Minibinder design against a putative pre-16S rRNA nuclease from Dehalococcoidia

Target sequence: MALDVGDSRIGVALSDPLEMLASPLTIIKRLNEASDLQSVANLVNEHKAGKLLVGLPLSLSGETGMQAEKVKAFASRLQAALSIPLEMVDERFSTVTAREYMSETGRKKDRFKKDDAIAAAVILQSYLDEASSRQAKMS

Starting binder sequence: MSRREKRRFYRRKLRDLKRYLRRKAEEFFGMMLEEGEGTAEELDEIKERFLRFMYRMLERMMQRMLEAALAQ

Modelled complex:
Amino acid sequence: MALDVGDSRIGVALSDPLEMLASPLTIIKRLNEASDLQSVANLVNEHKAGKLLVGLPLSLSGETGMQAEKVKAFASRLQAALSIPLEMVDERFSTVTAREYMSETGRKKDRFKKDDAIAAAVILQSYLDEASSRQAKMS
Amino acid sequence: MSRREKRRFYRRKLRDLKRYLRRKAEEFFGMMLEEGEGTAEELDEIKERFLRFMYRMLERMMQRMLEAALAQ
Repeated sequence: MALDVGDSRIGVALSDPLEMLASPLTIIKRLNEASDLQSVANLVNEHKAGKLLVGLPLSLSGETGMQAEKVKAFASRLQAALSIPLEMVDERFSTVTAREYMSETGRKKDRFKKDDAIAAAVILQSYLDEASSRQAKMS
Repeated sequence: MSRREKRRFYRRKLRDLKRYLRRKAEEFFGMMLEEGEGTAEELDEIKERFLRFMYRMLERMMQRMLEAALAQ
């Protein structure tokens, strides 16, 4: 399961049981931290997720900051509330994938609810693709 | 399994994954349409763009897995 944590919404994506394919699942409307943590925990339990990925929103400059710090703080509290592993994913780690998707969107202001879950799916798919590549080289 | 059989296996797997992904995307974008997140035309365009992106990723993944299987 992967999260794209924004100020007002959390985009959620889920992988198939074989961890090959990501798809957008839903969007959580943020209310307060306790409610948001519970909403994520409910999804983890409902879908029996074995691992949680949280996208780290590094800006164009790759710096700071406030948004990234907010996401790190949320992820830390989320990790304390969950029994499954949580991993932070640097969005620059999957830059080719993110740039290809952004280029195709035409750079319009597409900041609707659907965009958060799609972003989470792109993050998750990039992670799965990298993991598959490492396994292929090790064999 | 022969090289030809391996190629057929991964080609079939790719097709099945594309079909599954399209079904999941249609479910999500159907929900977005019901929530008023755009017109049917706008959401369909975004959906198809997302699917084209994902199909390219799946194709790369299947090709790598095939190449690894053929090198064995």

The starting binder laid two helices across the target. Its first helix followed the target's Met20–Leu21 loop and the strand through Ser23, Pro24 and Leu25. Its second lay against a helical face bearing the target's Tyr101, Ile118, Val122, Gln125 and Asp129. All structures and outcomes here were computed, and none was measured in an experiment. Each candidate was made from, and compared with, the best design so far; edits always refer to binder residues.

Candidate 1 had aspartate in place of Ile46, serine in place of Arg49, and tyrosine in place of both Arg64 and Ala68. The calculation disfavored it. Ile46 had rested against the target's Lys114, Arg49 against its Glu104 and Thr105, and Arg64 had formed a salt bridge with its Asp129. The variant could not be placed reliably, so lost packing and lost charge pairing remained only possible causes.

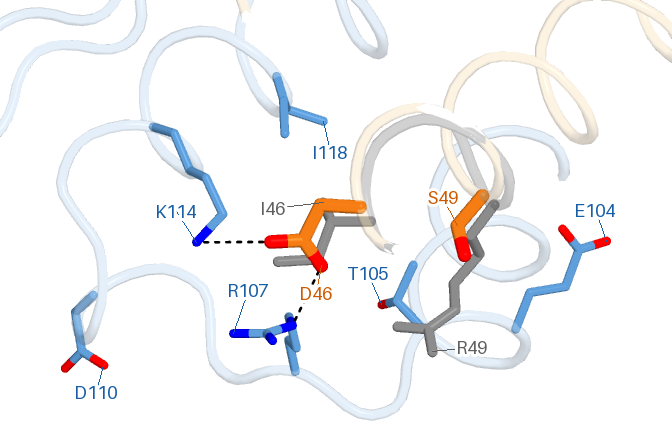
Aspartate in place of Ile46 and serine in place of Arg49 near the target's Glu104, Thr105 and Lys114, with old side chains gray, new ones orange and target residues blue. Here and below, any dashes link polar atoms that lie close in one sampled model; some don't hold up in repeat predictions, and the text doesn't count them.

Candidate 2 had threonine in place of Phe28, glutamate in place of Met32, tyrosine in place of Leu43 and serine in place of Arg49. It was a far poorer predicted binder, with no dependable binding mode. Phe28 had covered the target's Pro24, Leu25, Lys114 and Ala117, while Met32 and Leu43 also met Lys114. Threonine was probably too small to replace that ring.

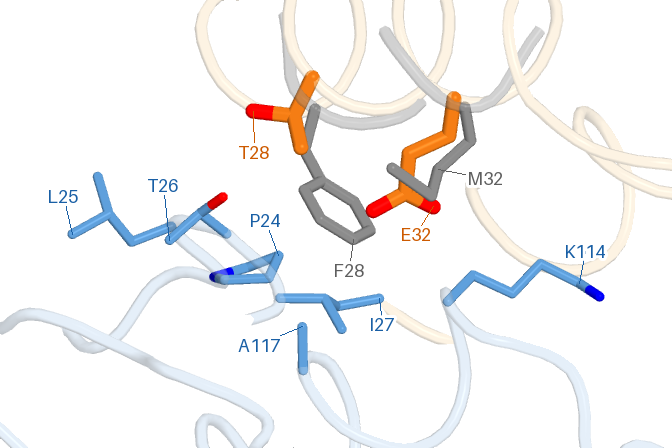
Threonine in place of Phe28 and glutamate in place of Met32, overlaid on the earlier pose by the target's Pro24, Leu25 and Lys114.

Candidate 3 had tyrosine in place of Phe53 and arginine in place of Met61. The modelled interaction stayed about the same. Tyr53 kept the old contacts with the target's Thr97, Tyr101 and Val122. Arg61 added hydrogen bonds to the target's Ser132 and Met20 backbone, plus a salt bridge to Asp129. The binder's Arg64 lost its own bridge to that aspartate, so gains and losses may have cancelled. The starting design was retained.

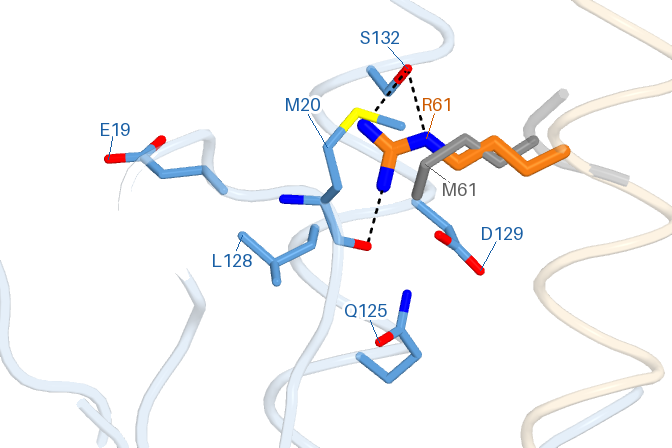
Arginine in place of Met61, beside the target's Met20, Asp129 and Ser132.

Candidate 4 had proline in place of Glu35 and tyrosine in place of Met61. By the model, it was less likely to bind. Glu35 had only grazed the target's Lys113, but proline could have disturbed the binder's first helix. A rigid ring might also have fitted poorly where Met61 lay among the target's Met20, Asp129 and Ser132. No reliable pose emerged to test either idea.

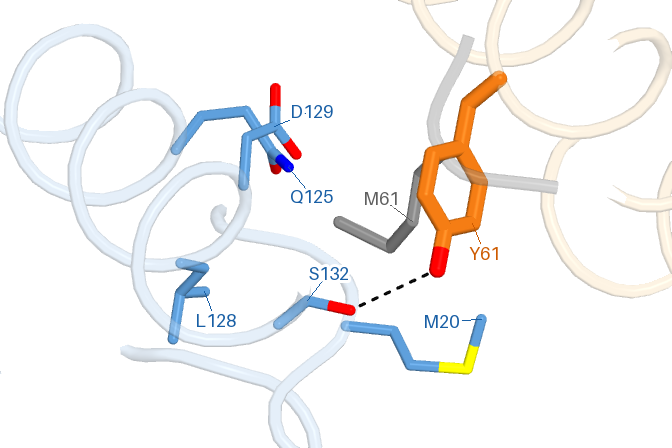
Tyrosine in place of Met61, near the target's Met20, Asp129 and Ser132.

Candidate 5 had glutamine in place of Tyr20 and arginine in place of Glu27. The calculation favored it, and it became the best design so far. Gln20 lay against the target's Leu21 as the tyrosine had, and position 27 made no lasting contact before or after. The binder's Leu21 gained the target's Ser23, while its Met57 lost the target's Asp129. These small shifts did not explain the gain.

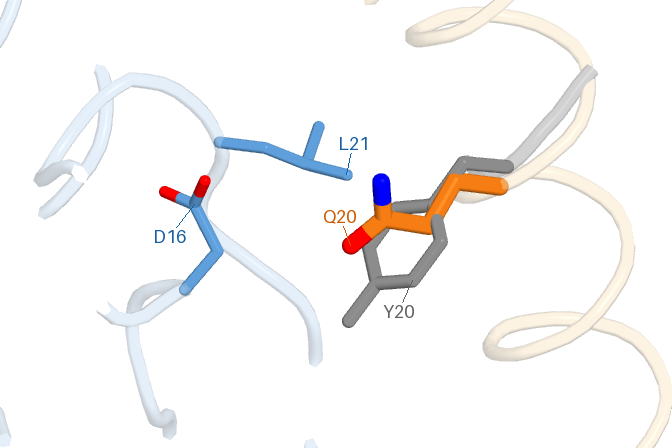
Glutamine in place of Tyr20, near the target's Asp16 and Leu21.

Candidate 6 had tryptophan in place of Phe50, glycine in place of Phe53, isoleucine in place of Met57 and aspartate in place of Leu58. The modelled interaction got much weaker, and the pose became uncertain. The two phenylalanines had covered target residues including Pro24, Tyr101, Ile118 and Val122. Tryptophan may have crowded that surface, and aspartate put a charge where Leu58 had met the target's nonpolar Leu21.

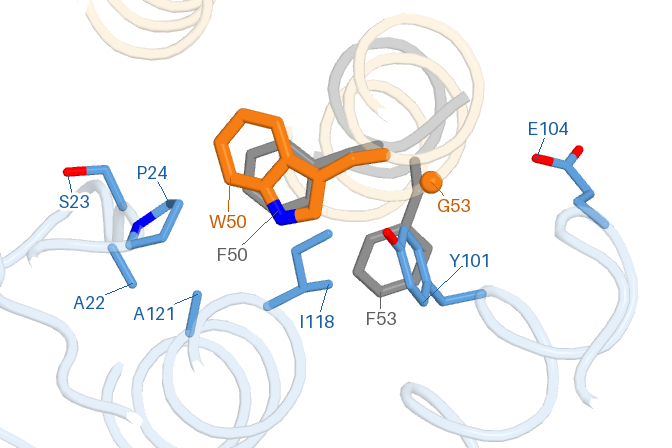
Tryptophan in place of Phe50 and glycine in place of Phe53, near the target's Pro24, Tyr101 and Ile118.

Candidate 7 had leucine in place of Met31, serine in place of Glu37, glutamine in place of Arg64 and valine in place of Met65. It was strongly disfavored by the calculation. Leu31 lost a faint contact with the target's strand, and Ser37 touched the target's Lys114 without the earlier backbone hydrogen bond. Gln64 gave up the salt bridge to the target's Asp129, and Val65 no longer reached its Met20. The losses probably added up.

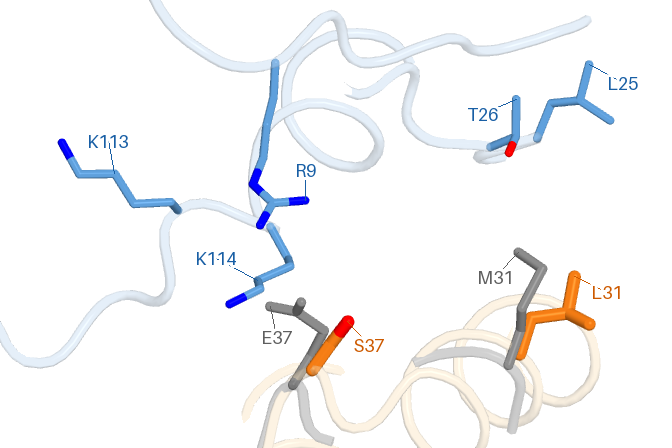
Serine in place of Glu37 and leucine in place of Met31, near the target's Leu25, Thr26 and Lys114.

Candidate 8 had glutamine in place of Lys13, tyrosine in place of Phe28, threonine in place of Ile46 and tyrosine in place of Arg60. It was a better predicted binder, and all four edits were carried forward. Tyr28 kept the ring's contacts with the target's Pro24, Leu25, Thr26 and Ala117 and added Ile118. The other new residues made no persistent contacts, making Tyr28 a plausible but unproven contributor. The binder's Arg64 lost its salt bridge, which suggested that it was dispensable.

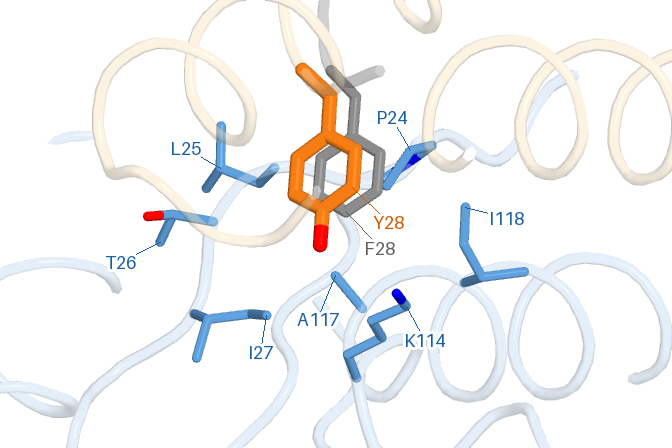
Tyrosine in place of Phe28, among the target's Pro24, Leu25, Thr26, Ala117 and Ile118.

Candidate 9 had leucine in place of Lys24, valine in place of Phe29, tryptophan in place of Glu42 and histidine in place of Met54. The model rated it far less likely to bind and found no trustworthy pose. Lys24, Phe29 and Met54 had touched the target's Ser23, Ile118 and Gln125, respectively; Glu42 had no steady partner. Valine may have been too short to reach the target's Ile118.

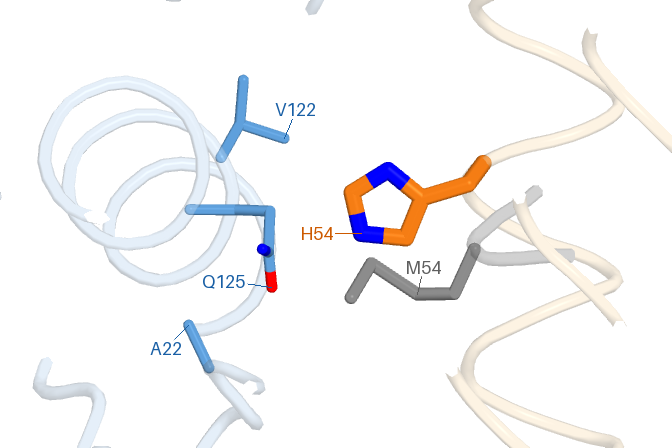
Histidine in place of Met54, near the target's Ala22, Val122 and Gln125.

Candidate 10 had methionine in place of Phe50, tyrosine in place of Phe53, and arginine in place of both Met61 and Met62. The modelled interaction got stronger, making this the best design so far. Met50 still met the target's Pro24 and Ile118. Tyr53 added contacts with the target's Met102 and Phe112 and a hydrogen bond to its Ala98 backbone. Arg61 hydrogen-bonded to the target's Ser132, while Arg62 made only glancing contact. Tyr53 and Arg61 together had been neutral in candidate 3, so the accompanying or intervening edits apparently mattered.

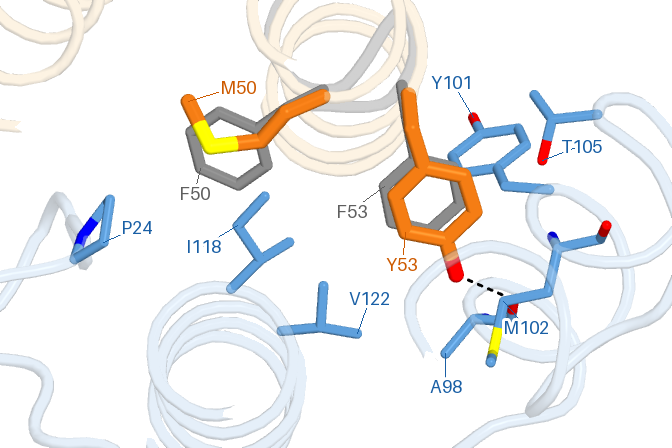
Tyrosine in place of Phe53 and methionine in place of Phe50, near the target's Pro24, Ala98, Tyr101 and Ile118.

Candidate 11 had methionine in place of Phe29, glutamine in place of Arg52, isoleucine in place of Arg56 and phenylalanine in place of Leu58. Predicted binding was much poorer, with no reliable placement. Arg56 had lacked a steady partner, and Arg52 had sat near the target's like-charged Arg111, so their removal offered little explanation. Altered packing against the target's Ile118 and Leu21, from binder positions 29 and 58, seemed a likelier cause.

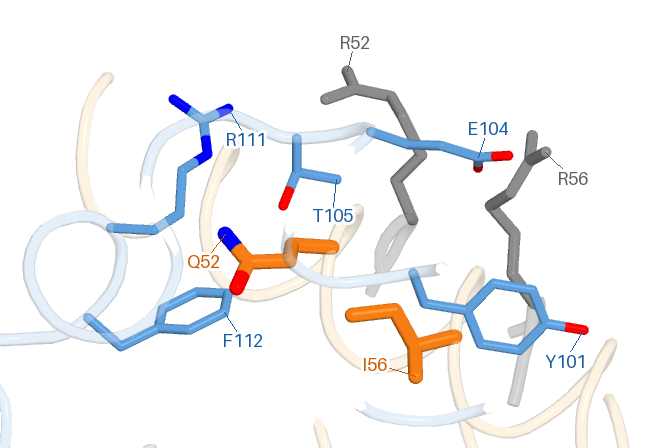
Isoleucine in place of Arg56 and glutamine in place of Arg52, overlaid on the earlier pose near the target's Tyr101, Glu104 and Arg111.

Candidate 12 had methionine in place of Gln20, alanine in place of Leu21, phenylalanine in place of Tyr28 and arginine in place of Met57. The calculation strongly disfavored it, and the binder shifted on the target. Without a hydroxyl, Phe28 lost the hydrogen bond that Tyr28 had by then formed with the target's Asp115. Ala21 lost the target's Ser23, and Arg57 traded packing on the target's Tyr101 and Ser126 for a salt bridge to Asp129. That bridge, and a new contact from position 20 to the target's Asp16, apparently did not compensate.

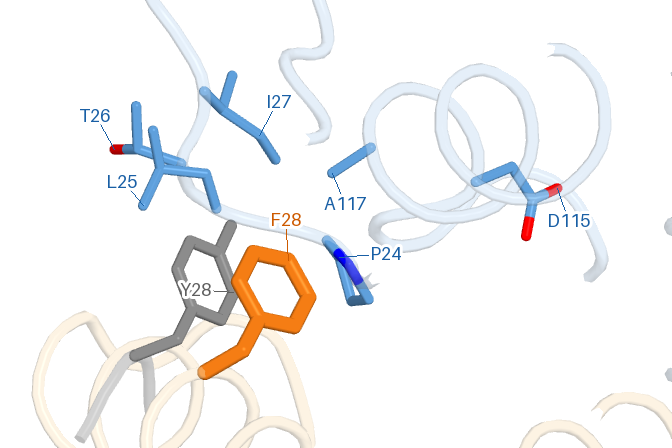
Phenylalanine in place of Tyr28, near the target's Pro24, Leu25, Thr26 and Asp115.

Candidate 13 had threonine in place of Leu21, lysine in place of Arg56, glutamine in place of Met57 and phenylalanine in place of Arg61. It was a much poorer predicted binder and had no well-supported pose. Threonine and glutamine made positions more polar that had packed against the target's Leu21 and Tyr101, respectively. Phenylalanine could not supply Arg61's hydrogen bond to the target's Ser132. Any of these could have contributed.

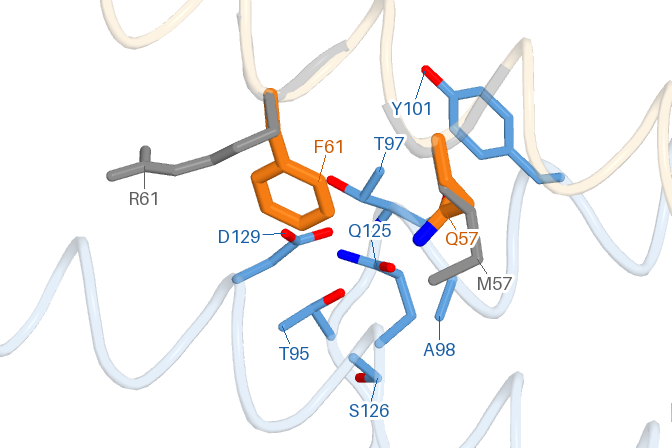
Phenylalanine in place of Arg61 and glutamine in place of Met57, overlaid on the earlier pose by the target's Tyr101, Gln125 and Asp129.

Candidate 14 had tyrosine in place of Leu17, histidine in place of Lys24, phenylalanine in place of Leu58 and glutamine in place of Arg62. By the model, binding became far less likely, and the arrangement was uncertain. Three rings replaced side chains that had lain against the target's Met20, Ser23 and Leu21, possibly crowding that stretch. Phe58 had also appeared in candidate 11, though never alone.

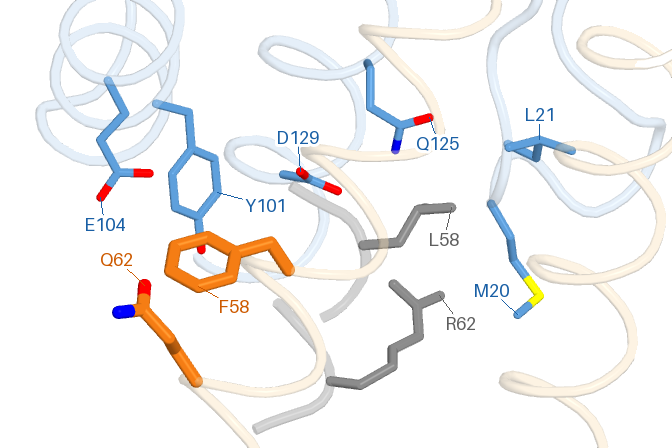
Phenylalanine in place of Leu58 and glutamine in place of Arg62, overlaid on the earlier pose near the target's Met20, Leu21 and Asp129.

Candidate 15 had aspartate in place of Glu37 and arginine in place of Tyr53. The modelled interaction weakened sharply. Glu37 had formed salt bridges with the target's Arg9 and Lys29, whereas the shorter aspartate only brushed Lys29. Arg53 kept the target's Phe112 but lost Ala98, Tyr101, Met102 and Val122. Short reach at one position and a charge on a largely nonpolar patch at the other were both plausible costs.

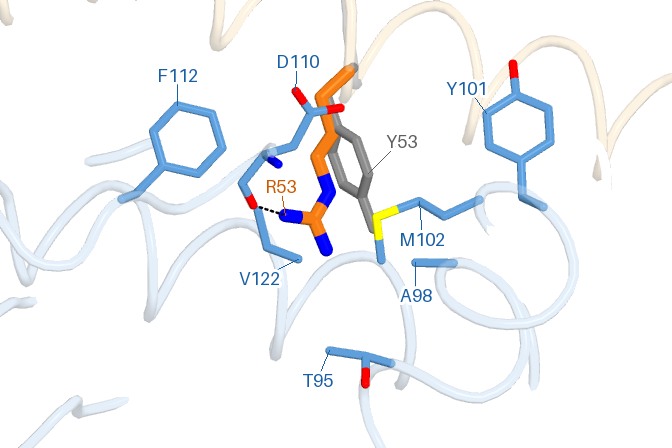
Arginine in place of Tyr53, near the target's Ala98, Tyr101, Met102 and Phe112.

Candidate 16 had leucine in place of Gln20, glycine in place of Met50, threonine in place of Tyr53 and alanine in place of Arg56. It was favored by the calculation, and its edits were kept. Leu20 stayed against the target's Leu21. Gly50 made little contact, but Thr53 met the target's Thr97 and Tyr101, and Ala56 also reached Thr97. The binder's Phe29 and Thr46 gained the target's Asp115, and its Tyr28 gained the target's Ile27. Smaller side chains may have let the helices settle closer.

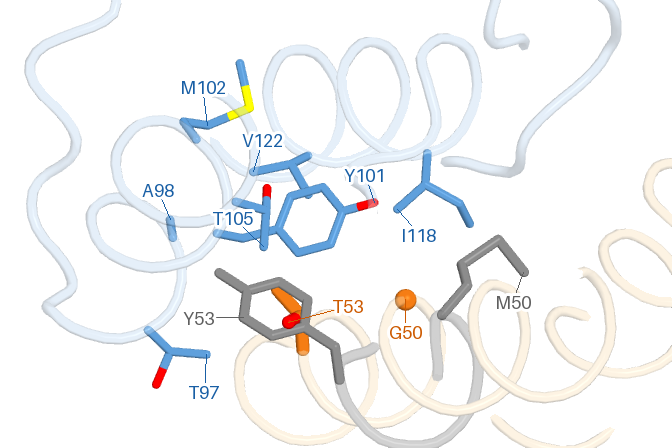
Threonine in place of Tyr53 and glycine in place of Met50, near the target's Thr97, Tyr101 and Ile118.

Candidate 16 was the best design overall, combining the edits of candidates 5, 8, 10 and 16. It was a far better predicted binder than the start, with a confidently modelled interface.

Final binder sequence: MSRREKRRFYRRQLRDLKRLLRRKAERYFGMMLEEGEGTAEELDETKERGLRTMYAMLEYRRQRMLEAALAQ

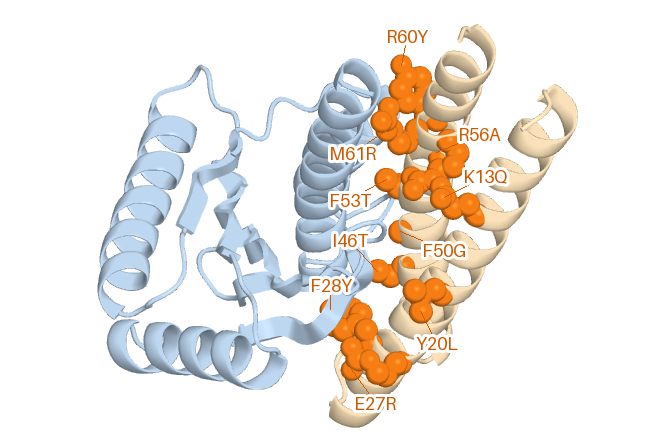
The final complex, with the target pale blue, the binder pale orange and side chains that differ from the start as orange spheres.

Because edits always came in groups, the preferences of this target remained inferences. Along the target's strand, the predictions favored an aromatic ring at binder position 28, particularly tyrosine, which covered Pro24 to Ile27 and hydrogen-bonded to Asp115. They also favored keeping the binder's Phe29 against the target's Ile118, its Lys24 against Ser23, and its Glu37, long enough to pair with Arg9 and Lys29. The target's Met20–Leu21 loop suited leucines at binder positions 17, 21 and 58.

On the target's helical face, the predictions favored the binder's Met54 and Met57 around Gln125, and its Arg61 beside Asp129 and Ser132. Binder positions 50, 53 and 56 did not need bulk: glycine, threonine and alanine together suited the surface around the target's Thr97 and Tyr101. The choices to avoid, each seen only in poorer predicted binders, were tryptophan at binder position 50, arginine at 53, polar replacements at 21 or 57, aspartate or phenylalanine at 58, a ring at 61, and shorter side chains at 37.